Substitutions in a minibinder against a hemerythrin domain-containing protein

The target is a hemerythrin domain-containing protein from Pseudomonadota: MSRSAKAPPKGSSSAKKAAAKPNKSSKEGKVAPRADPAADAIAILEADHREVERLFDKFEAAEGDANKRDLANAICVALKVHARLEEELFYPAAYAVLGDKSLIEEAQVEHASAKDLIAQIETGAPGEAFYDARVKVLAEYVDHHVTEEEEEIFPQCRRSKMDLDALGAIMALRKQELMAGFLVSNPILALS

The starting binder is a 63-residue minibinder: SMTIKEKMEEQLEERRERLAEIKEEIAENAGSGDDELLKDLHDFKGMVETVISWLEKRLEVYQ

Computed backbone of the complex, before any changes:
Amino acid sequence: MSRSAKAPPKGSSSAKKAAAKPNKSSKEGKVAPRADPAADAIAILEADHREVERLFDKFEAAEGDANKRDLANAICVALKVHARLEEELFYPAAYAVLGDKSLIEEAQVEHASAKDLIAQIETGAPGEAFYDARVKVLAEYVDHHVTEEEEEIFPQCRRSKMDLDALGAIMALRKQELMAGFLVSNPILALS
Amino acid sequence: SMTIKEKMEEQLEERRERLAEIKEEIAENAGSGDDELLKDLHDFKGMVETVISWLEKRLEVYQ
Repeated sequence: MSRSAKAPPKGSSSAKKAAAKPNKSSKEGKVAPRADPAADAIAILEADHREVERLFDKFEAAEGDANKRDLANAICVALKVHARLEEELFYPAAYAVLGDKSLIEEAQVEHASAKDLIAQIETGAPGEAFYDARVKVLAEYVDHHVTEEEEEIFPQCRRSKMDLDALGAIMALRKQELMAGFLVSNPILALS
Repeated sequence: SMTIKEKMEEQLEERRERLAEIKEEIAENAGSGDDELLKDLHDFKGMVETVISWLEKRLEVYQ
């Protein structure tokens, strides 16, 4: 087969001619060598999306209540950290530049629905009725939400004049701060 | 090795410098009639001010 149908088209137009403002503030660069490329704001969020998808896949294949508990905790913390980065930093910036503000408003409502399921999972236990189903429905909610962000919101932000590099640097620091608070209570987040 | 607080302080200074650049650019283009550019510059100014406000509030937590 190799059903070589091309991937769906991505709107890859890039009429950017920004006024040459990539900025020259790179002179202070005592920045340590990057452990990964300097990630812009969208790259950080996309990496979170991939990590959460990986964790959901592991939960689906998991056997044993202790393993399911550890994975569900990691999923819930990852989603809470991710949502906080978006709500505190990314969404306010995107809201200011997007013509269709309803995209951001819908995304925030979806956050509220996901948080409700997260709370139910956190107060339940593996092996209880509905526990696995709540995680599965949460995965479906997250998948829908991620698809809308990556197909609708992020491309528009990249075509805007948002300074995604500057926003990303600040989001990375906030993420480190949030993760440090959760790692004390959930060491599985420090795994590899 | 810089702490997260120190890195946030560095980011705050960088954003303040960027804000000053944007304000200067607005002043240089005031009266030019280029309404699209001026709108973009005011949008950038607002975005940078929002980030500065966030950083200032975050850094207060470290006191």

The binder's two helices lie against a target helix carrying nonpolar Ile170 and Leu173 beside polar Arg174, Gln176 and Glu177. The second binder helix also reaches the target's Glu88, Leu89 and Val97, and a loop bearing Lys161 and Met162. All structures and binding outcomes here are computed predictions, not measurements. Each trial alters the incumbent, the best design so far, and is compared with it.

Trial 1. Q: On the binder's second helix, Met47 touches the target's Val97 and Met162, while Trp54 rests against the target's Glu88, Leu89, Ile170 and Arg174 and hydrogen-bonds to Glu88. Would you expect methionine 47 to leucine, with tryptophan 54 to phenylalanine, to loosen the binder's hold? A: Yes, the predicted hold loosens, and the starting design stays. The variant cannot be placed reliably. A smaller ring may cover the nonpolar patch less well, but either substitution could be responsible.

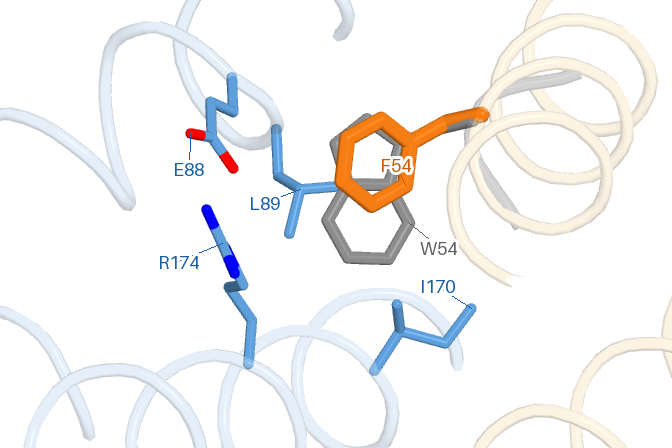
Tryptophan 54 to phenylalanine is overlaid on the earlier pose, with the old side chain gray, the new one orange, and the target's Glu88, Leu89, Ile170 and Arg174 blue. Here and below, any dashes link polar atoms that lie close in one sampled model; only those that persist from model to model count as bonds in the text.

Trial 2. Q: Glu25, on the binder's first helix, has no consistent target contact. For glutamate 25 to glutamine, in which direction does binding move, if any? A: Predicted binding is about unchanged, so the incumbent stays. Gln25 finds no steady partner either, which probably explains the tolerance. The pose shifts, adding a salt bridge from binder Asp43 to target Lys161 but losing the contact with target Met162 and the hydrogen bond to target Glu88.

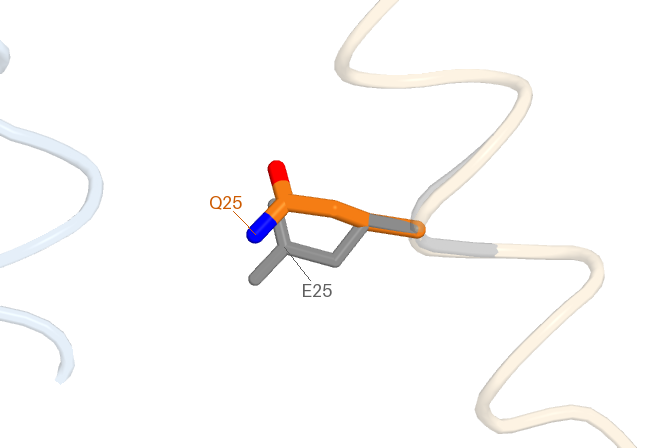
Glutamate 25 to glutamine is shown in the new pose, with no target residue near enough to draw.

Trial 3. Q: Arg58, on the binder's second helix, forms a salt bridge with target Glu177 and lies against the like-charged target Arg174. Does arginine 58 to asparagine make this a weaker binder? A: Yes, it is predicted to be weaker and is dropped. No dependable pose emerges. Short, neutral asparagine cannot form the salt bridge, a loss that presumably outweighs any relief from charge repulsion.

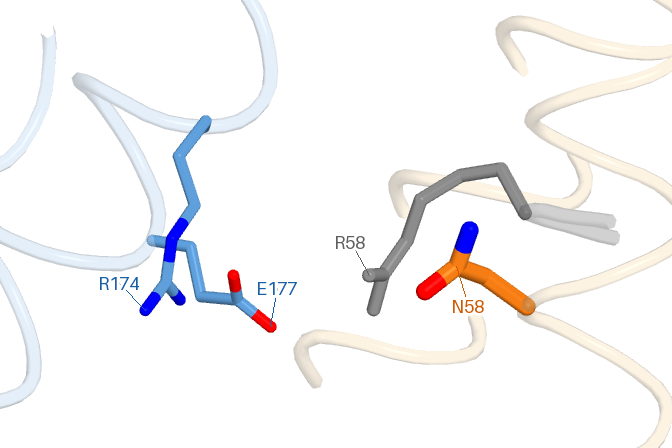
Arginine 58 to asparagine is shown with the target's Arg174 and Glu177.

Trial 4. Q: Met8, on the binder's first helix, leans on target Leu173. Does the methionine 8 to tryptophan variant still hold on as well as before? A: No, it is predicted to hold on less well, and the incumbent stands. Its contacts are uncertain, but the rigid double ring may be too bulky for this spot.

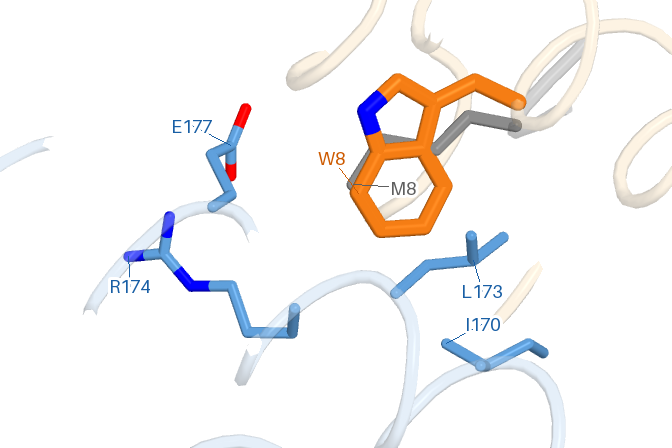
Methionine 8 to tryptophan is shown with the target's Ile170, Leu173, Arg174 and Glu177.

Trial 5. Q: The binder's neighboring Lys7 also lies against target Leu173. Does lysine 7 to valine raise, lower or preserve binding? A: It lowers predicted binding, so lysine stays. There is no trustworthy pose to inspect. Lysine's long, flexible carbon chain may reach the leucine in a way that short, branched valine cannot.

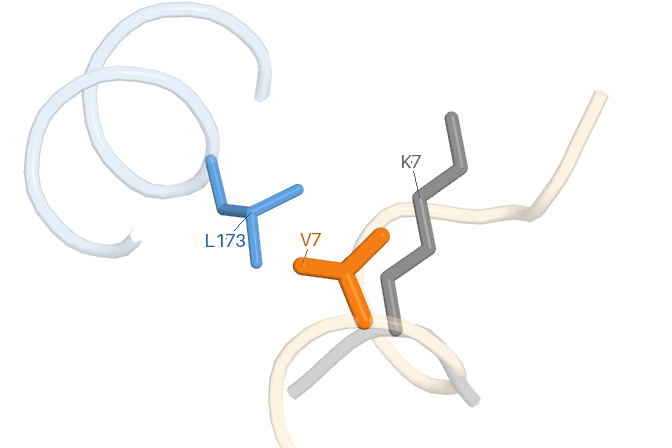
Lysine 7 to valine is overlaid on the earlier pose beside the target's Leu173.

Trial 6. Q: Glu14, on the binder's first helix, has no steady partner, and Phe44, on its second, touches target Lys161. Does glutamate 14 to tyrosine, with phenylalanine 44 to glutamate, make it bind better? A: Yes, predicted binding rises greatly, and this variant becomes the incumbent. In a shifted pose, Tyr14 lies against Lys30, Ala32 and Pro33 of a target loop, while Glu44 has no lasting contact. The binder's Glu10, Arg15 and Glu17 now meet the target's Pro33, Ala166 and Lys30 respectively, the last through a salt bridge. Some contacts go, including the hydrogen bond to target Glu88. An aromatic face against the loop plausibly helps, though neither substitution is tested alone.

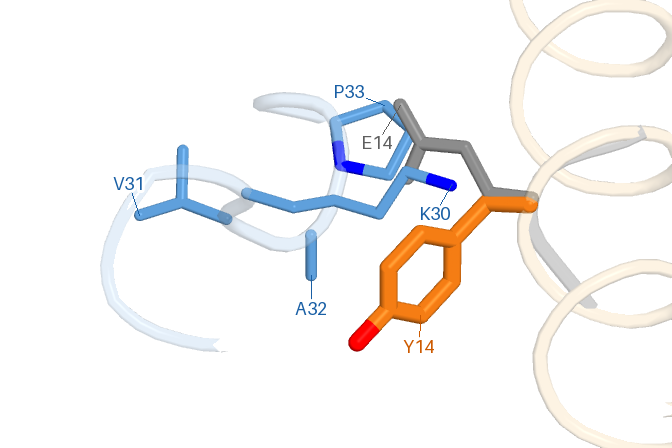
Glutamate 14 to tyrosine is shown in the new pose with the target's Lys30, Val31, Ala32 and Pro33.

Trial 7. Q: In this incumbent, binder Arg58 still pairs with target Glu177, close to target Arg174. Would you expect arginine 58 to asparagine to loosen the hold now? A: Yes, the modeled hold loosens greatly, and arginine stays. Again the variant has no reliable placement. The added loop contacts apparently cannot make up for that salt bridge.

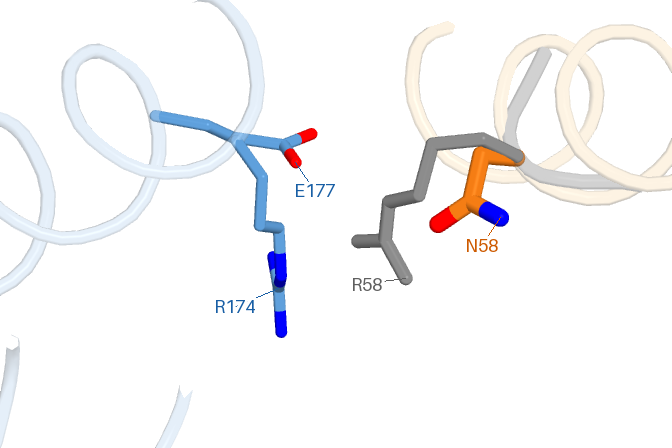
Arginine 58 to asparagine is overlaid on the earlier pose beside the target's Arg174 and Glu177.

Trial 8. Q: Binder Met8 still rests on target Leu173. For methionine 8 to tyrosine, in which direction does binding move, if any? A: Upward: predicted binding improves greatly, and Tyr8 is carried forward. It keeps the Leu173 contact and also touches and hydrogen-bonds to target Glu177. As the pose shifts, binder Gln11 and Arg58 regain contact with target Ile170 and Arg174 respectively, while links to target Lys27 and Asp163 go. A single ring with a hydroxyl tip seems to suit this boundary between nonpolar and charged surface better than tryptophan's larger frame.

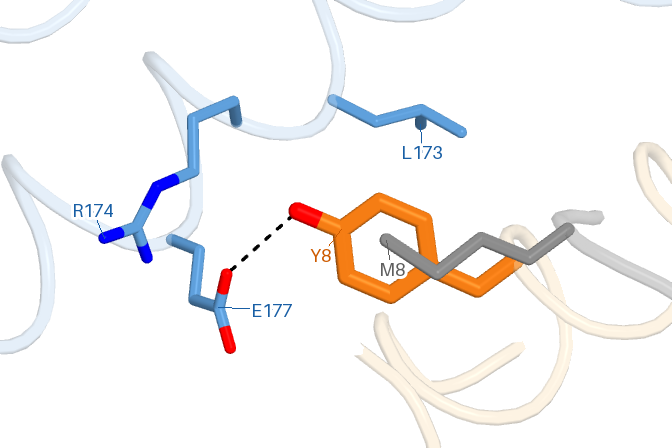
Methionine 8 to tyrosine is shown with the target's Leu173, Arg174 and Glu177.

Trial 9. Q: On the binder's first helix, Lys7 touches target Leu173 and Glu17 forms a salt bridge with target Lys30. Does lysine 7 to tryptophan, with glutamate 17 to aspartate, make this a weaker binder? A: Yes, it is predicted to be much weaker, and neither is kept. The structure is too uncertain to assign blame. Tryptophan may crowd the interface, and the shorter acid may fall short of Lys30.

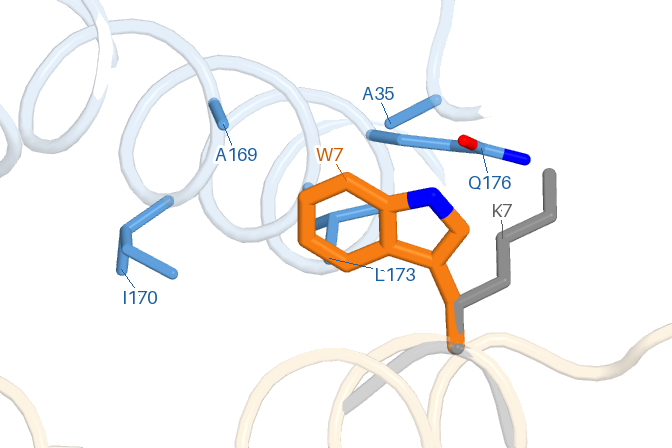
Lysine 7 to tryptophan is overlaid on the earlier pose among the target's Ala35, Ala169, Ile170, Leu173 and Gln176.

Trial 10. Q: With binder Lys7 lying along target Leu173 in the incumbent, does the lysine 7 to tyrosine variant hold on as well? A: No, its predicted hold is far poorer, and lysine stays. Tyr7 touches the target's Leu173 and Gln176, but the pose moves. The binder's Ile4, Gln11 and Arg15 leave the target's Gln176, Ile170 and Ala166 respectively, although other contacts form. These exchanges do not clearly explain so large a drop. Taken with valine's result, it suggests that lysine's flexibility or charge matters.

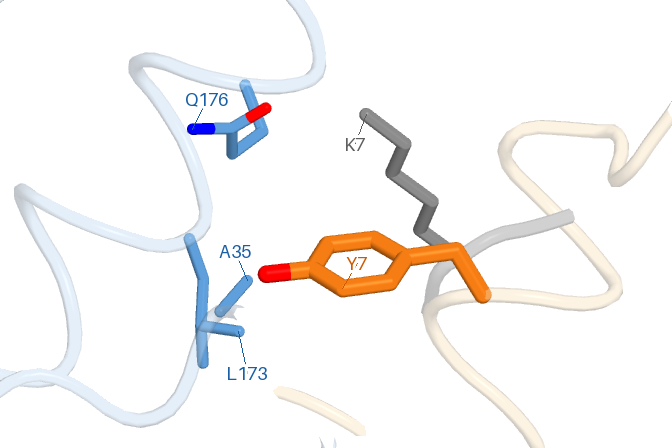
Lysine 7 to tyrosine is shown with the target's Ala35, Leu173 and Gln176.

Trial 11. Q: Binder Tyr14 sits against the target's Ala32 and Pro33, and binder Glu17 pairs with target Lys30. Does tyrosine 14 to phenylalanine, with glutamate 17 to tryptophan, raise, lower or preserve binding? A: It lowers computed binding, and the incumbent stands. In the altered pose, Phe14 keeps only Ala32, and Trp17 merely grazes the target's Glu28 and Lys30. The lost salt bridge and reduced loop packing may both contribute.

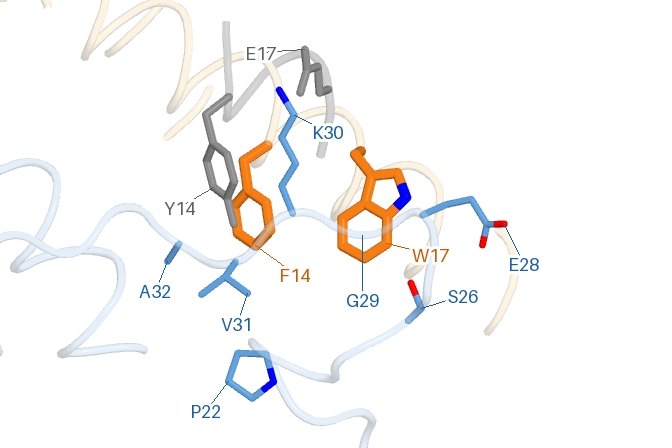
Tyrosine 14 to phenylalanine and glutamate 17 to tryptophan are shown with target residues including Glu28, Lys30 and Ala32.

Trial 12. Q: Glu21, on the binder's first helix, forms a salt bridge with target Lys30, and Leu55, on its second, touches target Ile170. Does glutamate 21 to alanine, with leucine 55 to tyrosine, make it bind better? A: No, it is predicted to bind worse and is set aside. Ala21 has no steady partner, while Tyr55 touches Ile170 and hydrogen-bonds to its backbone. The pose shifts and trades several contacts, breaking the salt bridge from binder Asp40 to target Lys161. The lost charge pairs may outweigh the gains, but the two substitutions' effects cannot be separated.

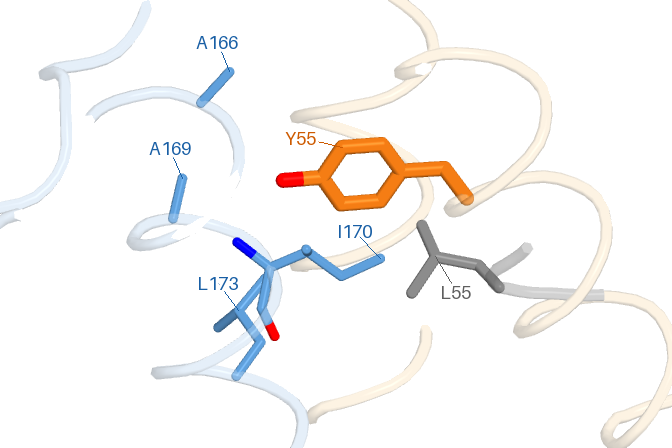
Leucine 55 to tyrosine is shown with the target's Ala166, Ala169, Ile170 and Leu173.

Trial 13. Q: Tyr62, at the end of the binder's second helix, presses against target Glu177 and hydrogen-bonds to it. Would you expect tyrosine 62 to histidine to loosen the hold? A: Yes, the predicted hold loosens, so tyrosine stays. The pose shifts, and His62 keeps the hydrogen bond without the packing, which suggests that the larger ring's surface also counts.

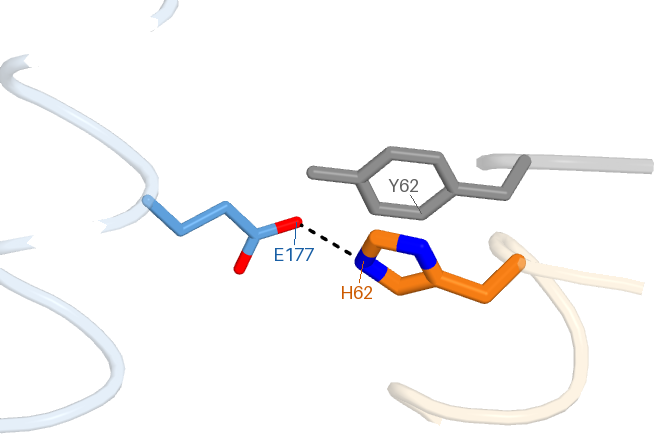
Tyrosine 62 to histidine is shown with the target's Glu177.

Trial 14. Q: Binder Met47 now lies against the target's Lys161 and Met162. For methionine 47 to arginine, in which direction does binding move, if any? A: Upward: modeled binding improves, giving a new incumbent. Arg47 no longer touches Met162, but rests on Lys161 and hydrogen-bonds to its backbone. Loops often leave backbone carbonyls exposed, so a long hydrogen-bond donor probably suits this spot despite the lysine's like charge.

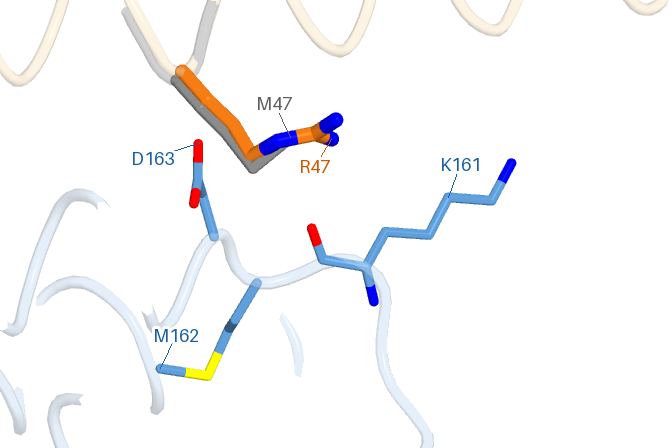
Methionine 47 to arginine is shown with the target's Lys161, Met162 and Asp163.

Trial 15. Q: Binder Trp54 covers the target's Leu89, Ile170 and Arg174. Does tryptophan 54 to aspartate make this a weaker binder? A: Yes, it is predicted to be far weaker, and tryptophan stays. No convincing pose results. A small acid would probably leave the nonpolar patch uncovered and bring negative charge near target Glu88.

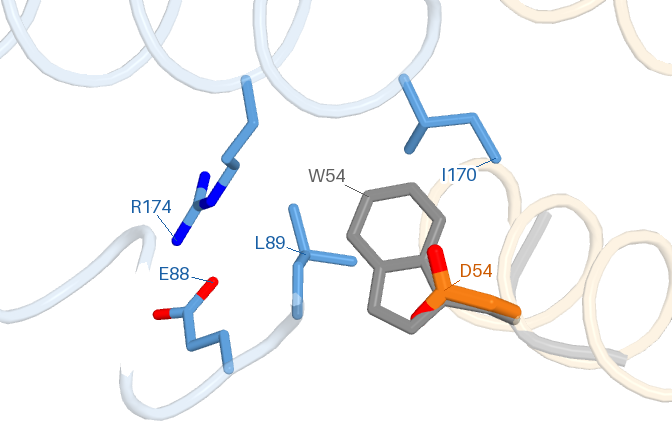
Tryptophan 54 to aspartate is shown with the target's Glu88, Leu89, Ile170 and Arg174.

Trial 16. Q: On the binder's first helix, Tyr8 touches target Leu173 and hydrogen-bonds to target Glu177, while Arg15 touches target Ala166. With tyrosine 8 to phenylalanine and arginine 15 to phenylalanine, does the binder hold on as well as before? A: No, its computed hold is much poorer, and both are dropped. Phe8 keeps its packing but has no hydroxyl for the hydrogen bond, and Phe15 makes no steady contact. The pose shifts, costing binder Arg47 its backbone hydrogen bond and binder Val51 its contact with target Ile170. The missing hydroxyl is a plausible cause, though it is not isolated.

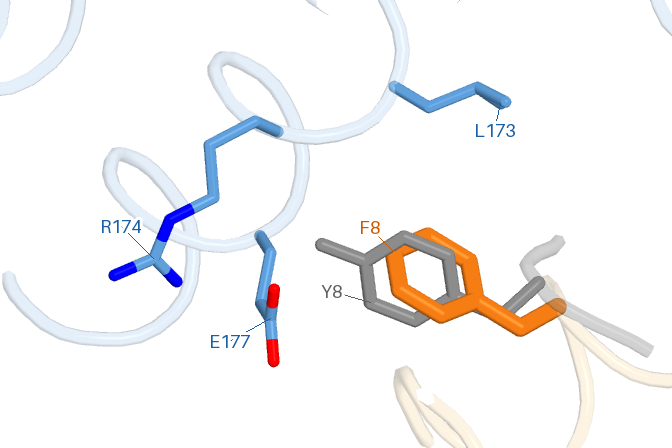
Tyrosine 8 to phenylalanine is shown with the target's Leu173, Arg174 and Glu177.

Trial 17. Q: Binder Arg15 touches target Ala166, and binder Glu17 pairs with target Lys30. Does arginine 15 to phenylalanine, with glutamate 17 to aspartate, raise, lower or preserve binding? A: It lowers predicted binding, and the incumbent stands. Phe15 meets the target's Ala166 and Ile170, but Asp17 only brushes Lys30. Shortening the acid seems to break the salt bridge, although replacing the arginine may also carry a cost.

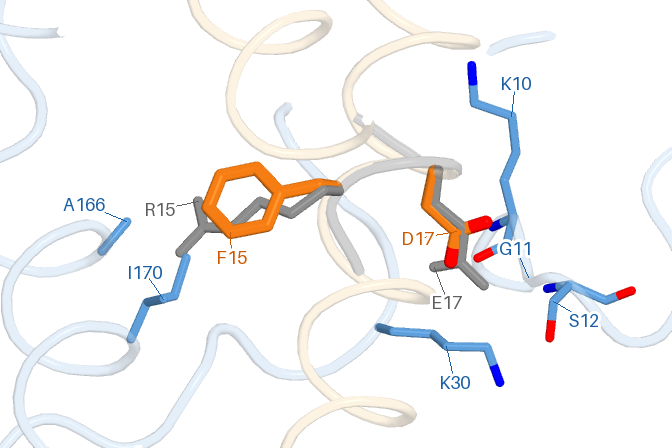
Arginine 15 to phenylalanine and glutamate 17 to aspartate are shown in the new pose with target residues including Lys30, Ala166 and Ile170.

The best design overall comes from trial 14, carries Tyr8, Tyr14, Glu44 and Arg47, and has a confidently modeled interface. It is predicted to bind far better than the start, and its sequence is: SMTIKEKYEEQLEYRRERLAEIKEEIAENAGSGDDELLKDLHDEKGRVETVISWLEKRLEVYQ

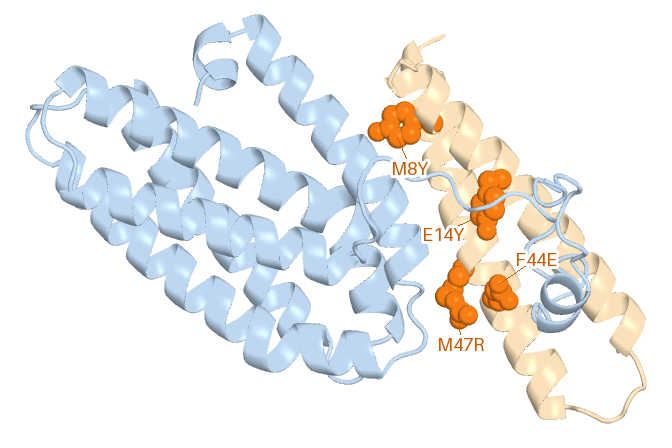
The final complex shows the target in pale blue and the binder in pale orange, with side chains that differ from the start as orange spheres.

What does this target want from a binder? The predictions favor a large aromatic, binder Trp54, over the target's Leu89 and Ile170, and a long, flexible binder Lys7 along target Leu173. Around target Glu177, they favor a salt bridge from binder Arg58 and rings that both pack and donate hydrogen bonds, binder Tyr8 and Tyr62.

At the target loop from Lys30 to Pro33, the favored design offers the aromatic face of Tyr14 and the long acid Glu17, though both positions are tested only in paired substitutions. At target Lys161, it offers Asp40 to the side chain and Arg47 to the backbone.

The predictions disfavor valine or aromatics at binder position 7, tryptophan at 8, a small acid at 54, asparagine at 58 and histidine at 62. They also suggest avoiding added aromatic bulk when it comes with the loss of an existing salt bridge or hydrogen bond.